Client: How can a nanobody hold a protein surface that mixes greasy and aromatic side chains with charges and exposed backbone? My target is a bacterial DUF4180 domain-containing protein.

Target sequence: MTGSAQHIAGHSVYILDSDGPAIGSERDATDLISEAAGTDAQMIAIPTARLDPSFLDLSTRMAGLFVEKLQTYGWRLAFLGDISDHLNRSGALTDWVREVNKGRSPWFVADRSELSAKLEAEG

Starting nanobody: EVQLVESGGGQVETGGSLRLSCQASGSVSRIFEMAWFRQRPGKEREFVATIYKADDFKTYGSSVKGRFTISRDNAKSTVYLQMNSLKPEDTAVYYCYARTFFSSSWGQGTQVTVSS

Modelled complex:
């Protein structure tokens, strides 16, 4: 996987490139954790364009298992991109995204500007 | 918060070995990973090695892989960096690093000098 640590709102964030192989497996989570560990990042940000097409289908358990893996190693996680189509098709996903966005991780935001605003609001 | 204190730096000849230690104090139960970074003269800080609390998952920078070993003693809240087959290009200030969910902490650094 390819990404880079970047400063957003005073935080170091490891942001994956938008182009690349689909991501969603627990092995992908482990590879990502390894790459982010080589940086001083506090948060990992994944463009939604990188996600496996079934990632946000909650019945697959892909998102839940992936997020749990990152949390086990103490990583905050943000997904960057428009997921309106997925939200329109699933009330369960809509509810989950609403609830997680009230917490500390994971976050679903439309772009880097929204991520920056959310980090600034945190303090 | 977490405070980190490095020790074990010094001078050594090419081919020699040194062992660095880093003791954590404060909110140590919140630490997910501890790592070593280094800053060579005129260079940016670079990754050396990391170890995770959960399962001893370890990774190494490519320039040190096979020569350096990271380990920890949880009872002492201490991580170690065993540096073998040292080269002049390993000369740097070595920094201990600890990451919690919301923050990170850095030690003051310890100088390692490898002479020709």
């Amino acid at each position: 996987m390819t990404g880079s640590a970047q400063h957003i709102a005073g935080h170091s964030v490891y942001i994956l490139d938008s182009d690349g192989p689909a991501i969603g497996s627990e092995r992908d989570a482990t590879d990502l954790i390894s790459e982010a560990a080589g940086t001083d990042a506090q948060m990992i940000a994944i463009p939604t364009a990188r996600l496996d097409p079934s990632f946000l289908d909650l019945s697959t358990r892909m998102a839940g298992l992936f997020v749990e893996k990152l949390q086990t190693y103490g990583w905050r996680l943000a997904f960057l991109g428009d997921i309106s189509d997925h939200l329109n098709r699933s009330g369960a996903l809509t509810d989950w995204v609403r609830e997680v966005n009230k917490g500390r991780s994971p976050w679903f935001v439309a772009d880097r500007s929204e991520l920056s605003a959310k980090l600034e609001a945190e303090g | 918060e977490v405070q980190l204190v490095e020790s074990g730096g010094g001078q050594v000849e090419t081919g020699g070995s040194l062992r660095l230690s880093c003791q954590a104090s404060g909110s140590v139960s919140r630490i997910f990973e501890m790592a070593w970074f280094r800053q060579r003269p005129g260079k940016e800080r670079e990754f050396v090695a990391t170890i995770y609390k959960a399962d001893d998952f370890k990774t190494y920078g490519s320039s040190v892989k096979g020569r350096f070993t990271i380990s920890r003693d949880n009872a002492k809240s201490t991580v170690y960096l065993q540096m073998n087959s040292l080269k002049p290009e390993d000369t740097a200030v070595y920094y201990c690093y600890a990451r919690t969910f919301f923050s990170s902490s850095w030690g003051q650094g310890t100088q390692v000098t490898v002479s020709s």

Consultant: It has to cover the nonpolar parts while giving buried polar groups hydrogen-bond partners to replace water. All the structures and outcomes here are model predictions, untested by experiment. Numbering is sequential along each chain, with no antibody scheme, and "the template" means the best design so far.

Client: Does D55N+F102Y leave the target bound more firmly than the starting template does?

Consultant: No, far less firmly, by prediction. In CDR2, D55 lies against target Y73 and hydrogen-bonds to it, whereas N55 hardly reaches it. In CDR3, Y102 keeps the contacts with target R76 and R104 and adds a hydrogen bond to the latter. Binder T59 loses target S34. A carboxylate may suit Y73 better than an amide, but neither substitution is isolated.

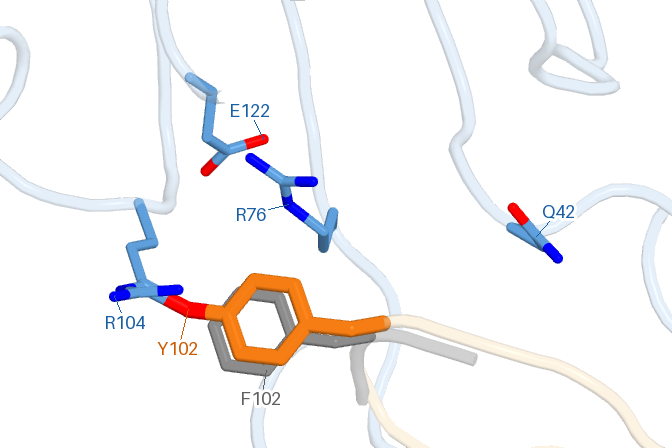
F102Y near target Q42, R76, R104 and E122, with the old side chain gray, the new one orange and target residues blue. Only one of the repeated predictions is pictured each time, with dashes for its possible hydrogen bonds; the description keeps to bonds found in a majority of the models.

Client: How does F101W compare with the template in affinity?

Consultant: The predictions match closely, so the template stays. F101 in CDR3 rests on target G74 and R76, and the larger indole also reaches Q71, W75 and S105. Binder F102 gains a backbone hydrogen bond to target Q42, while T59 loses target S34. Wider coverage brings no clear benefit here.

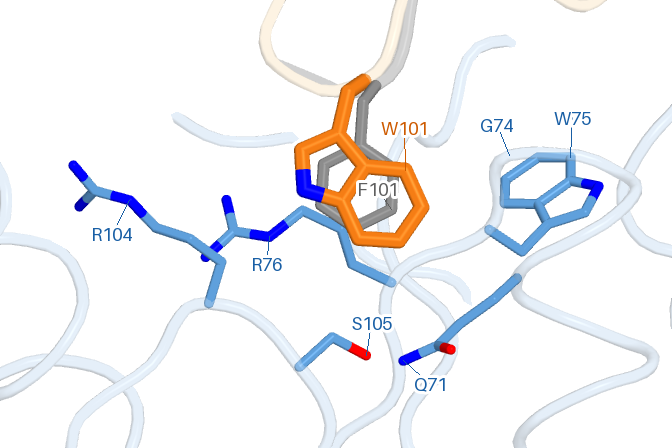
F101W among target Q71, G74, W75, R76 and S105.

Client: Does F32L+R99I+F102Y strengthen the binder's hold?

Consultant: No, predicted binding gets much weaker. In the template, CDR1's F32 covers target Y73 and G74, while CDR3's R99 hydrogen-bonds to their backbone and lies against target Q42 and W75. Isoleucine's side chain cannot make those bonds, a plausible cost, but this design cannot be placed reliably, so its contacts are unknown.

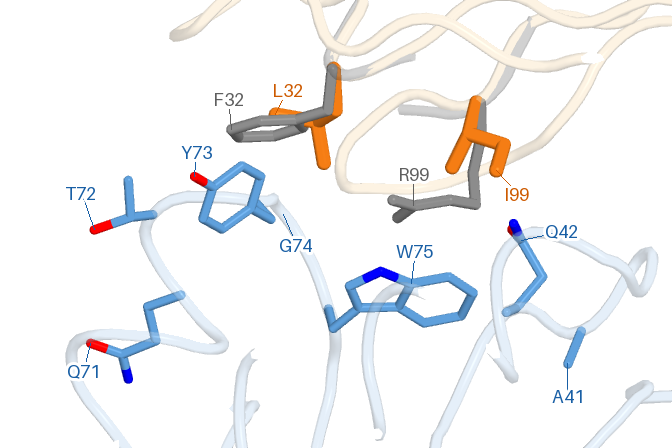
R99I and F32L laid onto the template's pose, near target Q42, Y73, G74 and W75.

Client: Would Y97K+R99T+F102L tighten the grip?

Consultant: No, the modelled grip weakens greatly, and no dependable arrangement emerges. These CDR3 substitutions remove Y97's ring from target D40, R99's backbone-binding guanidinium, and F102's ring from target R76 and R104. Their shares of the loss cannot be separated.

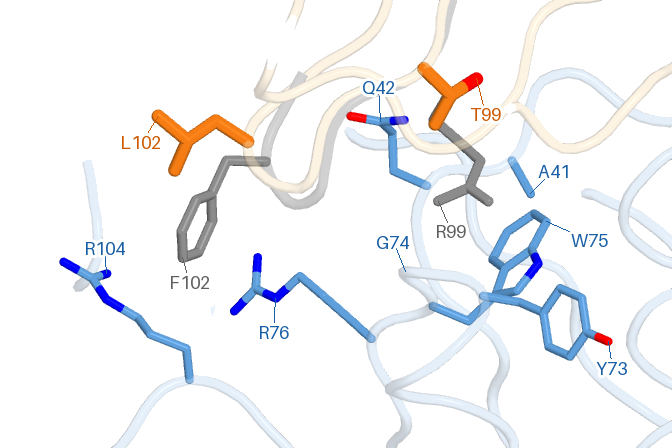
R99T and F102L laid onto the template's pose, near target Q42, W75, R76 and R104.

Client: Does F32L+T59A+F102I give better affinity than the template has?

Consultant: No, far poorer computed affinity. Each side chain shrinks: F32 against target Y73 and G74, CDR2's T59 against target S34, and F102 against the target arginines. Lost surface fit may be responsible, but the complex is too uncertain to show it.

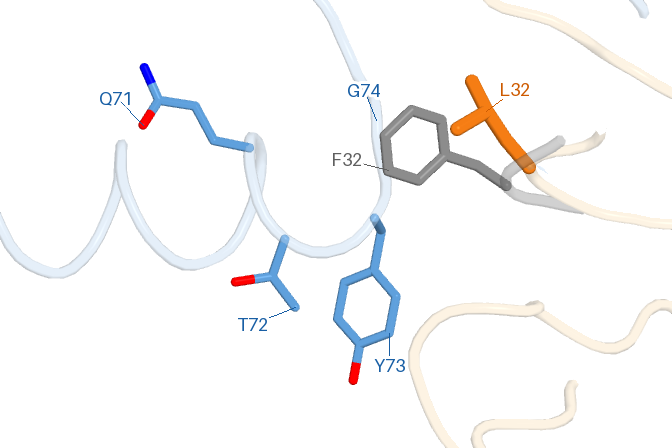
F32L beside target Q71, T72, Y73 and G74.

Client: I'm curious whether Y97R leaves the target bound more firmly.

Consultant: No, about as firmly in the prediction, so Y97 stays. Tyrosine leans on target D40, whereas arginine hydrogen-bonds to the backbone of target A37 and T39. Framework F37 shifts from target T39 to G38, and binder S104 gains a hydrogen bond to target Q42. The polar contacts seem to offset the lost ring.

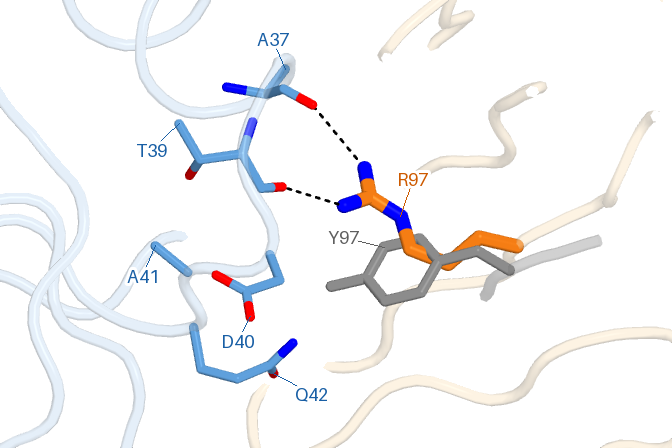
Y97R near target A37, T39, D40 and Q42.

Client: How does R99Y measure up against the template?

Consultant: Its predicted affinity falls far short, with no trustworthy placement on the target. This isolates position 99. Arginine offers a flexible stem to target Q42 and W75 and hydrogen-bond donors to the backbone of Y73 and G74. A rigid ring with one hydroxyl probably cannot do both jobs.

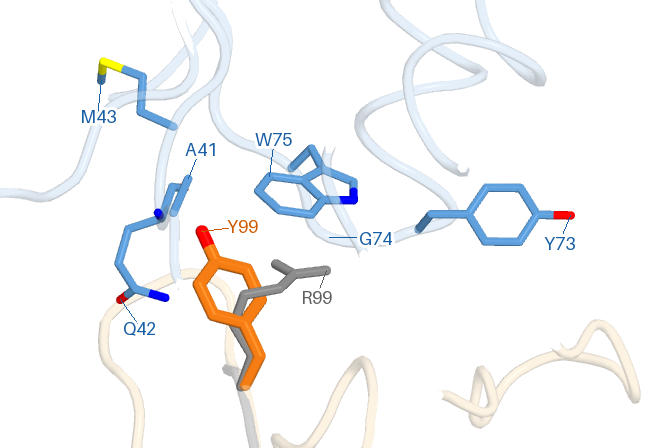
R99Y laid onto the template's pose, near target Q42, Y73, G74 and W75.

Client: Does F57I+T100Y strengthen binding?

Consultant: No, it is expected to get much weaker. CDR2's F57 spans target I33, S34 and Y73, but isoleucine keeps only Y73. In CDR3, T100 grazes target Q42 and G74, and tyrosine only brushes Q42. Binder T59 also loses target S34, and F101 loses target G74 and R76. Either substitution could drive this loosening across both loops.

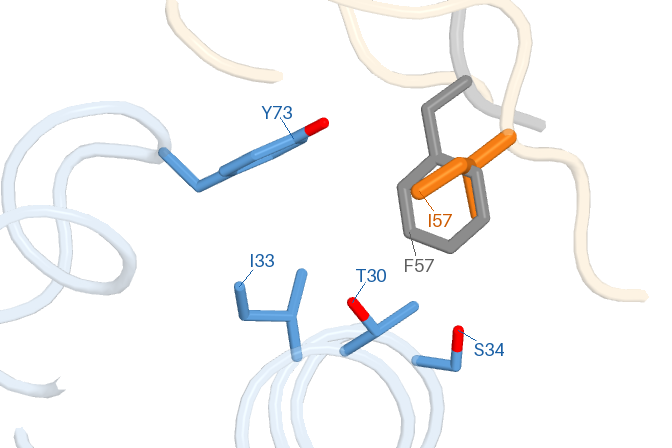
F57I beside target T30, I33, S34 and Y73.

Client: Would A54S+S104Y improve the grip?

Consultant: No, the predicted grip weakens sharply. In CDR2, A54 skims target T72, and serine skims T72 and Y73. In CDR3, Y104 makes fuller contact with target Q42 than serine does, and binder F102 gains a backbone hydrogen bond to Q42. These contacts do not explain the loss.

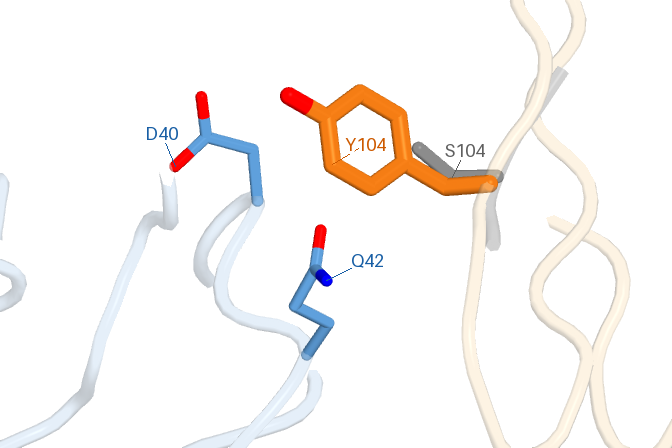
Binder S104Y near target D40 and Q42.

Client: Does A54V+F102L give better affinity?

Consultant: Yes, better predicted affinity, and it becomes the template. Valine settles against target T72, which alanine scarcely reaches. Leucine retains the contacts with target R76 and R104, so these apparently need no aromatic ring. Binder W106 also gains contact with target D40. Valine's added nonpolar surface may help, but the credit belongs to the pair.

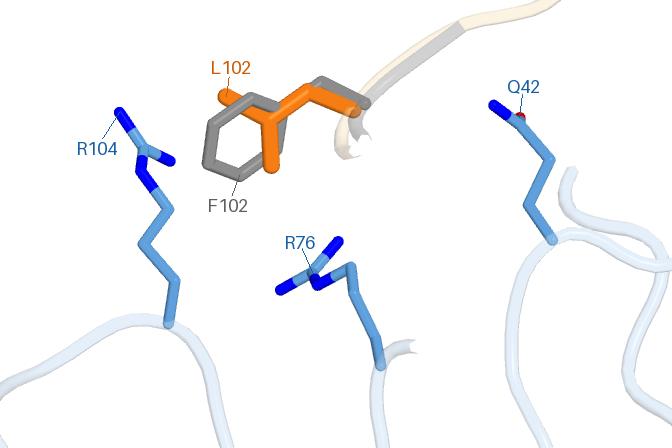
F102L beside target Q42, R76 and R104.

Client: Is the target held more firmly with F32L+D55I+R99Y than with this new template?

Consultant: No, far less firmly in the model, which finds no reliable binding mode. The design gives up F32's ring, D55's hydrogen bond to target Y73 and R99's bonds to the target backbone. R99Y is very costly alone in the earlier template, so it may be enough to explain this.

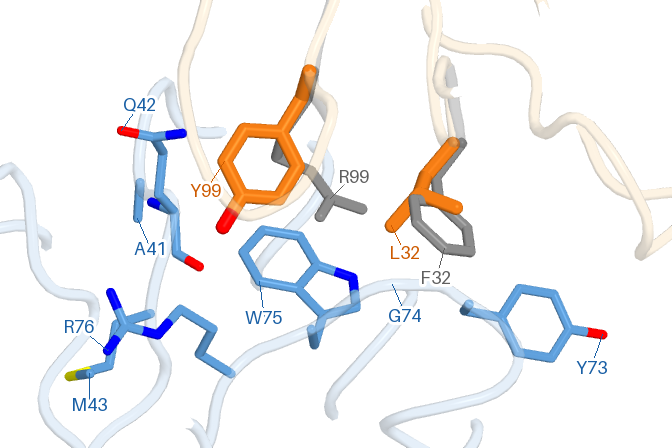
R99Y and F32L laid onto the template's pose, near target Q42, Y73, G74 and W75.

Client: How does Y52G+S103R compare in affinity?

Consultant: It is predicted to fall far short. CDR2's Y52 contacts target I33, A37 and Y73 and hydrogen-bonds to W75, while CDR3's S103 bonds through its backbone to target Q42. Glycine probably leaves a hollow, and arginine may crowd its surroundings, though the new placement is too doubtful to tell.

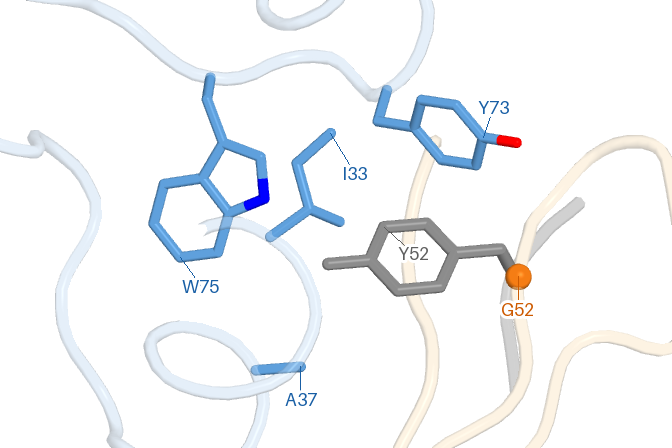
Y52G laid onto the template's pose, among target I33, A37, Y73 and W75.

Client: Does E33N strengthen the hold?

Consultant: Yes, predicted binding strengthens, and N33 joins the template. In CDR1, E33 only grazes target A37 and W75, and asparagine grazes just A37. Binder T59 gains a hydrogen bond to target S34. My inference is that a neutral amide costs less than a charge to shield from water beside these nonpolar residues.

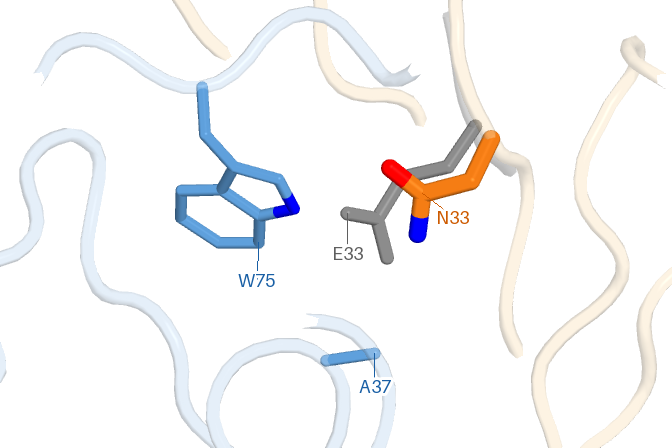
Binder E33N near target A37 and W75.

Client: Would D56G+F101W+S104G strengthen the grip?

Consultant: Yes, the modelled grip strengthens, and all three carry forward. W101 extends the contact with target G74 and R76 to Q71, W75 and S105. Position 56 in CDR2 has no steady target contact either way, and binder position 104 still only brushes target Q42. Binder Y97 gains a hydrogen bond to Q42, while the backbones at 101 and 103 lose theirs. F101W alone makes little difference in the starting design, so the glycines or the changed template may matter.

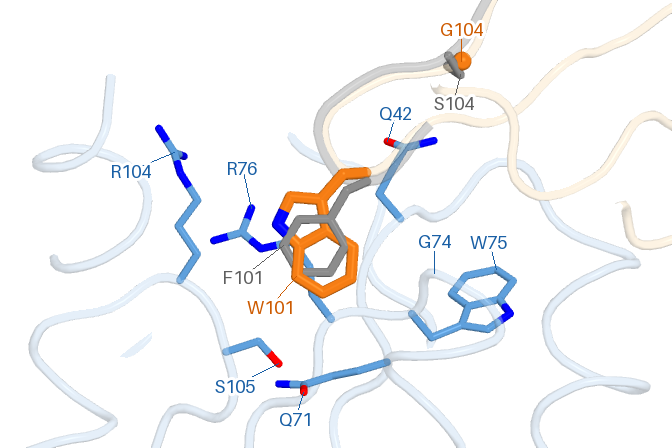
F101W and S104G near target Q42, Q71, G74, W75, R76 and S105.

Client: Does F32L+V54I+F57W improve on that template's affinity?

Consultant: No, computed affinity is poorer. L32 keeps target G74 but loses Y73, and I54 keeps target Y73 but loses T72. W57 trades target S34 for T30, I33 and Y73. Binder T50 loses target A37, and Y52 loses both its contact and its backbone hydrogen bond with target I33. Extra bulk may be displacing neighbours in CDR2.

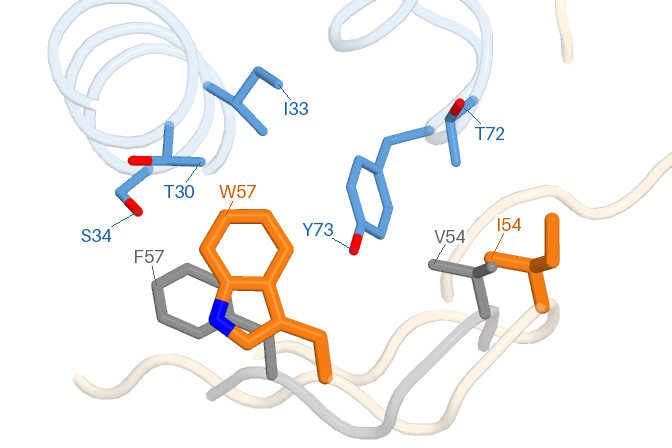
F57W and V54I near target T30, I33, S34, T72 and Y73.

Client: Does T100S leave the target bound more firmly?

Consultant: No, about as firmly by prediction, so T100 stays. Both side chains only skim target Q42, which suggests that threonine's methyl group contributes little.

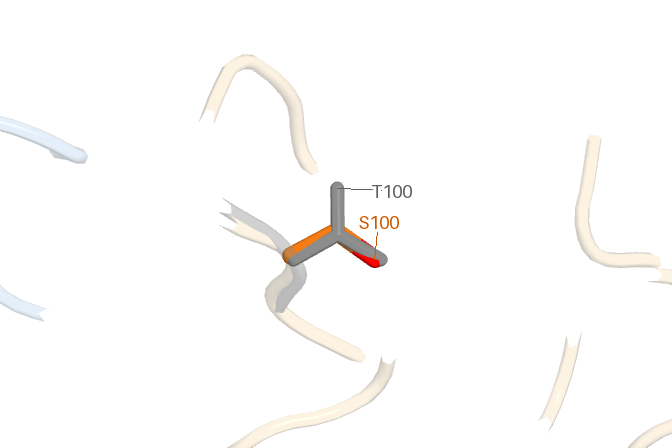
T100S, with no target residue close enough to be drawn.

Client: Where does F32A+T100S+G104L stand against the template?

Consultant: It falls short in predicted affinity. A32 hardly reaches target Y73 and G74, which phenylalanine covers, and S100 loses its faint contact with target Q42. L104 presses on Q42, which glycine only brushes, and binder W101 gains target R104. However, Y97 loses its hydrogen bonds to target Q42 and the D40 backbone. Since T100S alone changes little, the missing ring or leucine's bulk is the likelier cause.

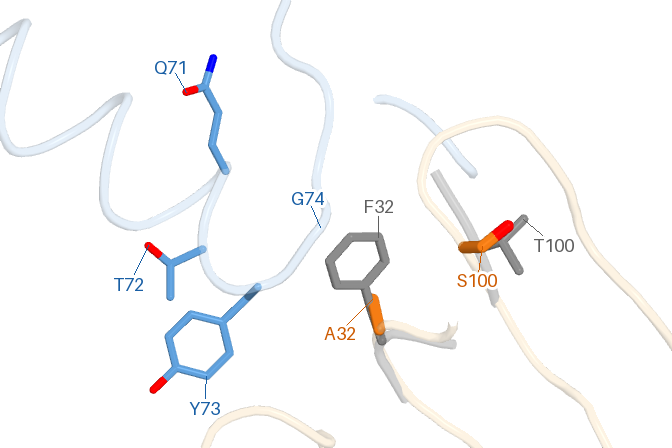
F32A and T100S with target Q71, T72, Y73 and G74.

Client: Which design is best overall?

Consultant: The one carrying E33N+A54V+D56G+F101W+F102L+S104G. It is predicted to bind far better than the start, with a confidently modelled interface.

Its sequence: EVQLVESGGGQVETGGSLRLSCQASGSVSRIFNMAWFRQRPGKEREFVATIYKVDGFKTYGSSVKGRFTISRDNAKSTVYLQMNSLKPEDTAVYYCYARTWLSGSWGQGTQVTVSS

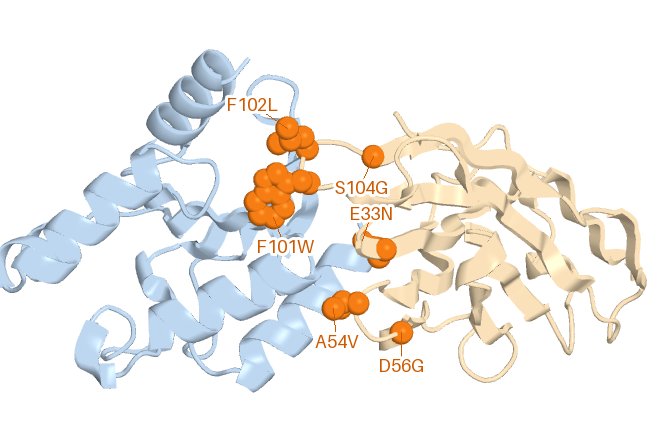
The whole final complex, with the target pale blue, the binder pale orange and side chains that differ from the start as orange spheres.

Client: So what does this target want from a binder?

Consultant: The predictions favor surrounding target Y73, G74 and W75. The clearest requirement is binder R99, donating hydrogen bonds to the target backbone. Aromatic F32 and Y52, the hydrogen-bond acceptor D55, and F57 against target S34 also look worth keeping, although that evidence comes from combined substitutions. Framework F37 and F47 cover target A37 to T39.

Around that core, the favored combination has a small hydrophobe at binder position 54, a neutral amide at 33, a broad aromatic at 101, leucine at 102 and glycines at 56 and 104. Position 97 tolerates tyrosine or arginine, and 100 threonine or serine. The predictions argue against replacing R99 or removing the core rings and, less certainly, against bulk at binder position 104. Extra contacts alone are no reason to keep a substitution, especially when existing hydrogen bonds are lost.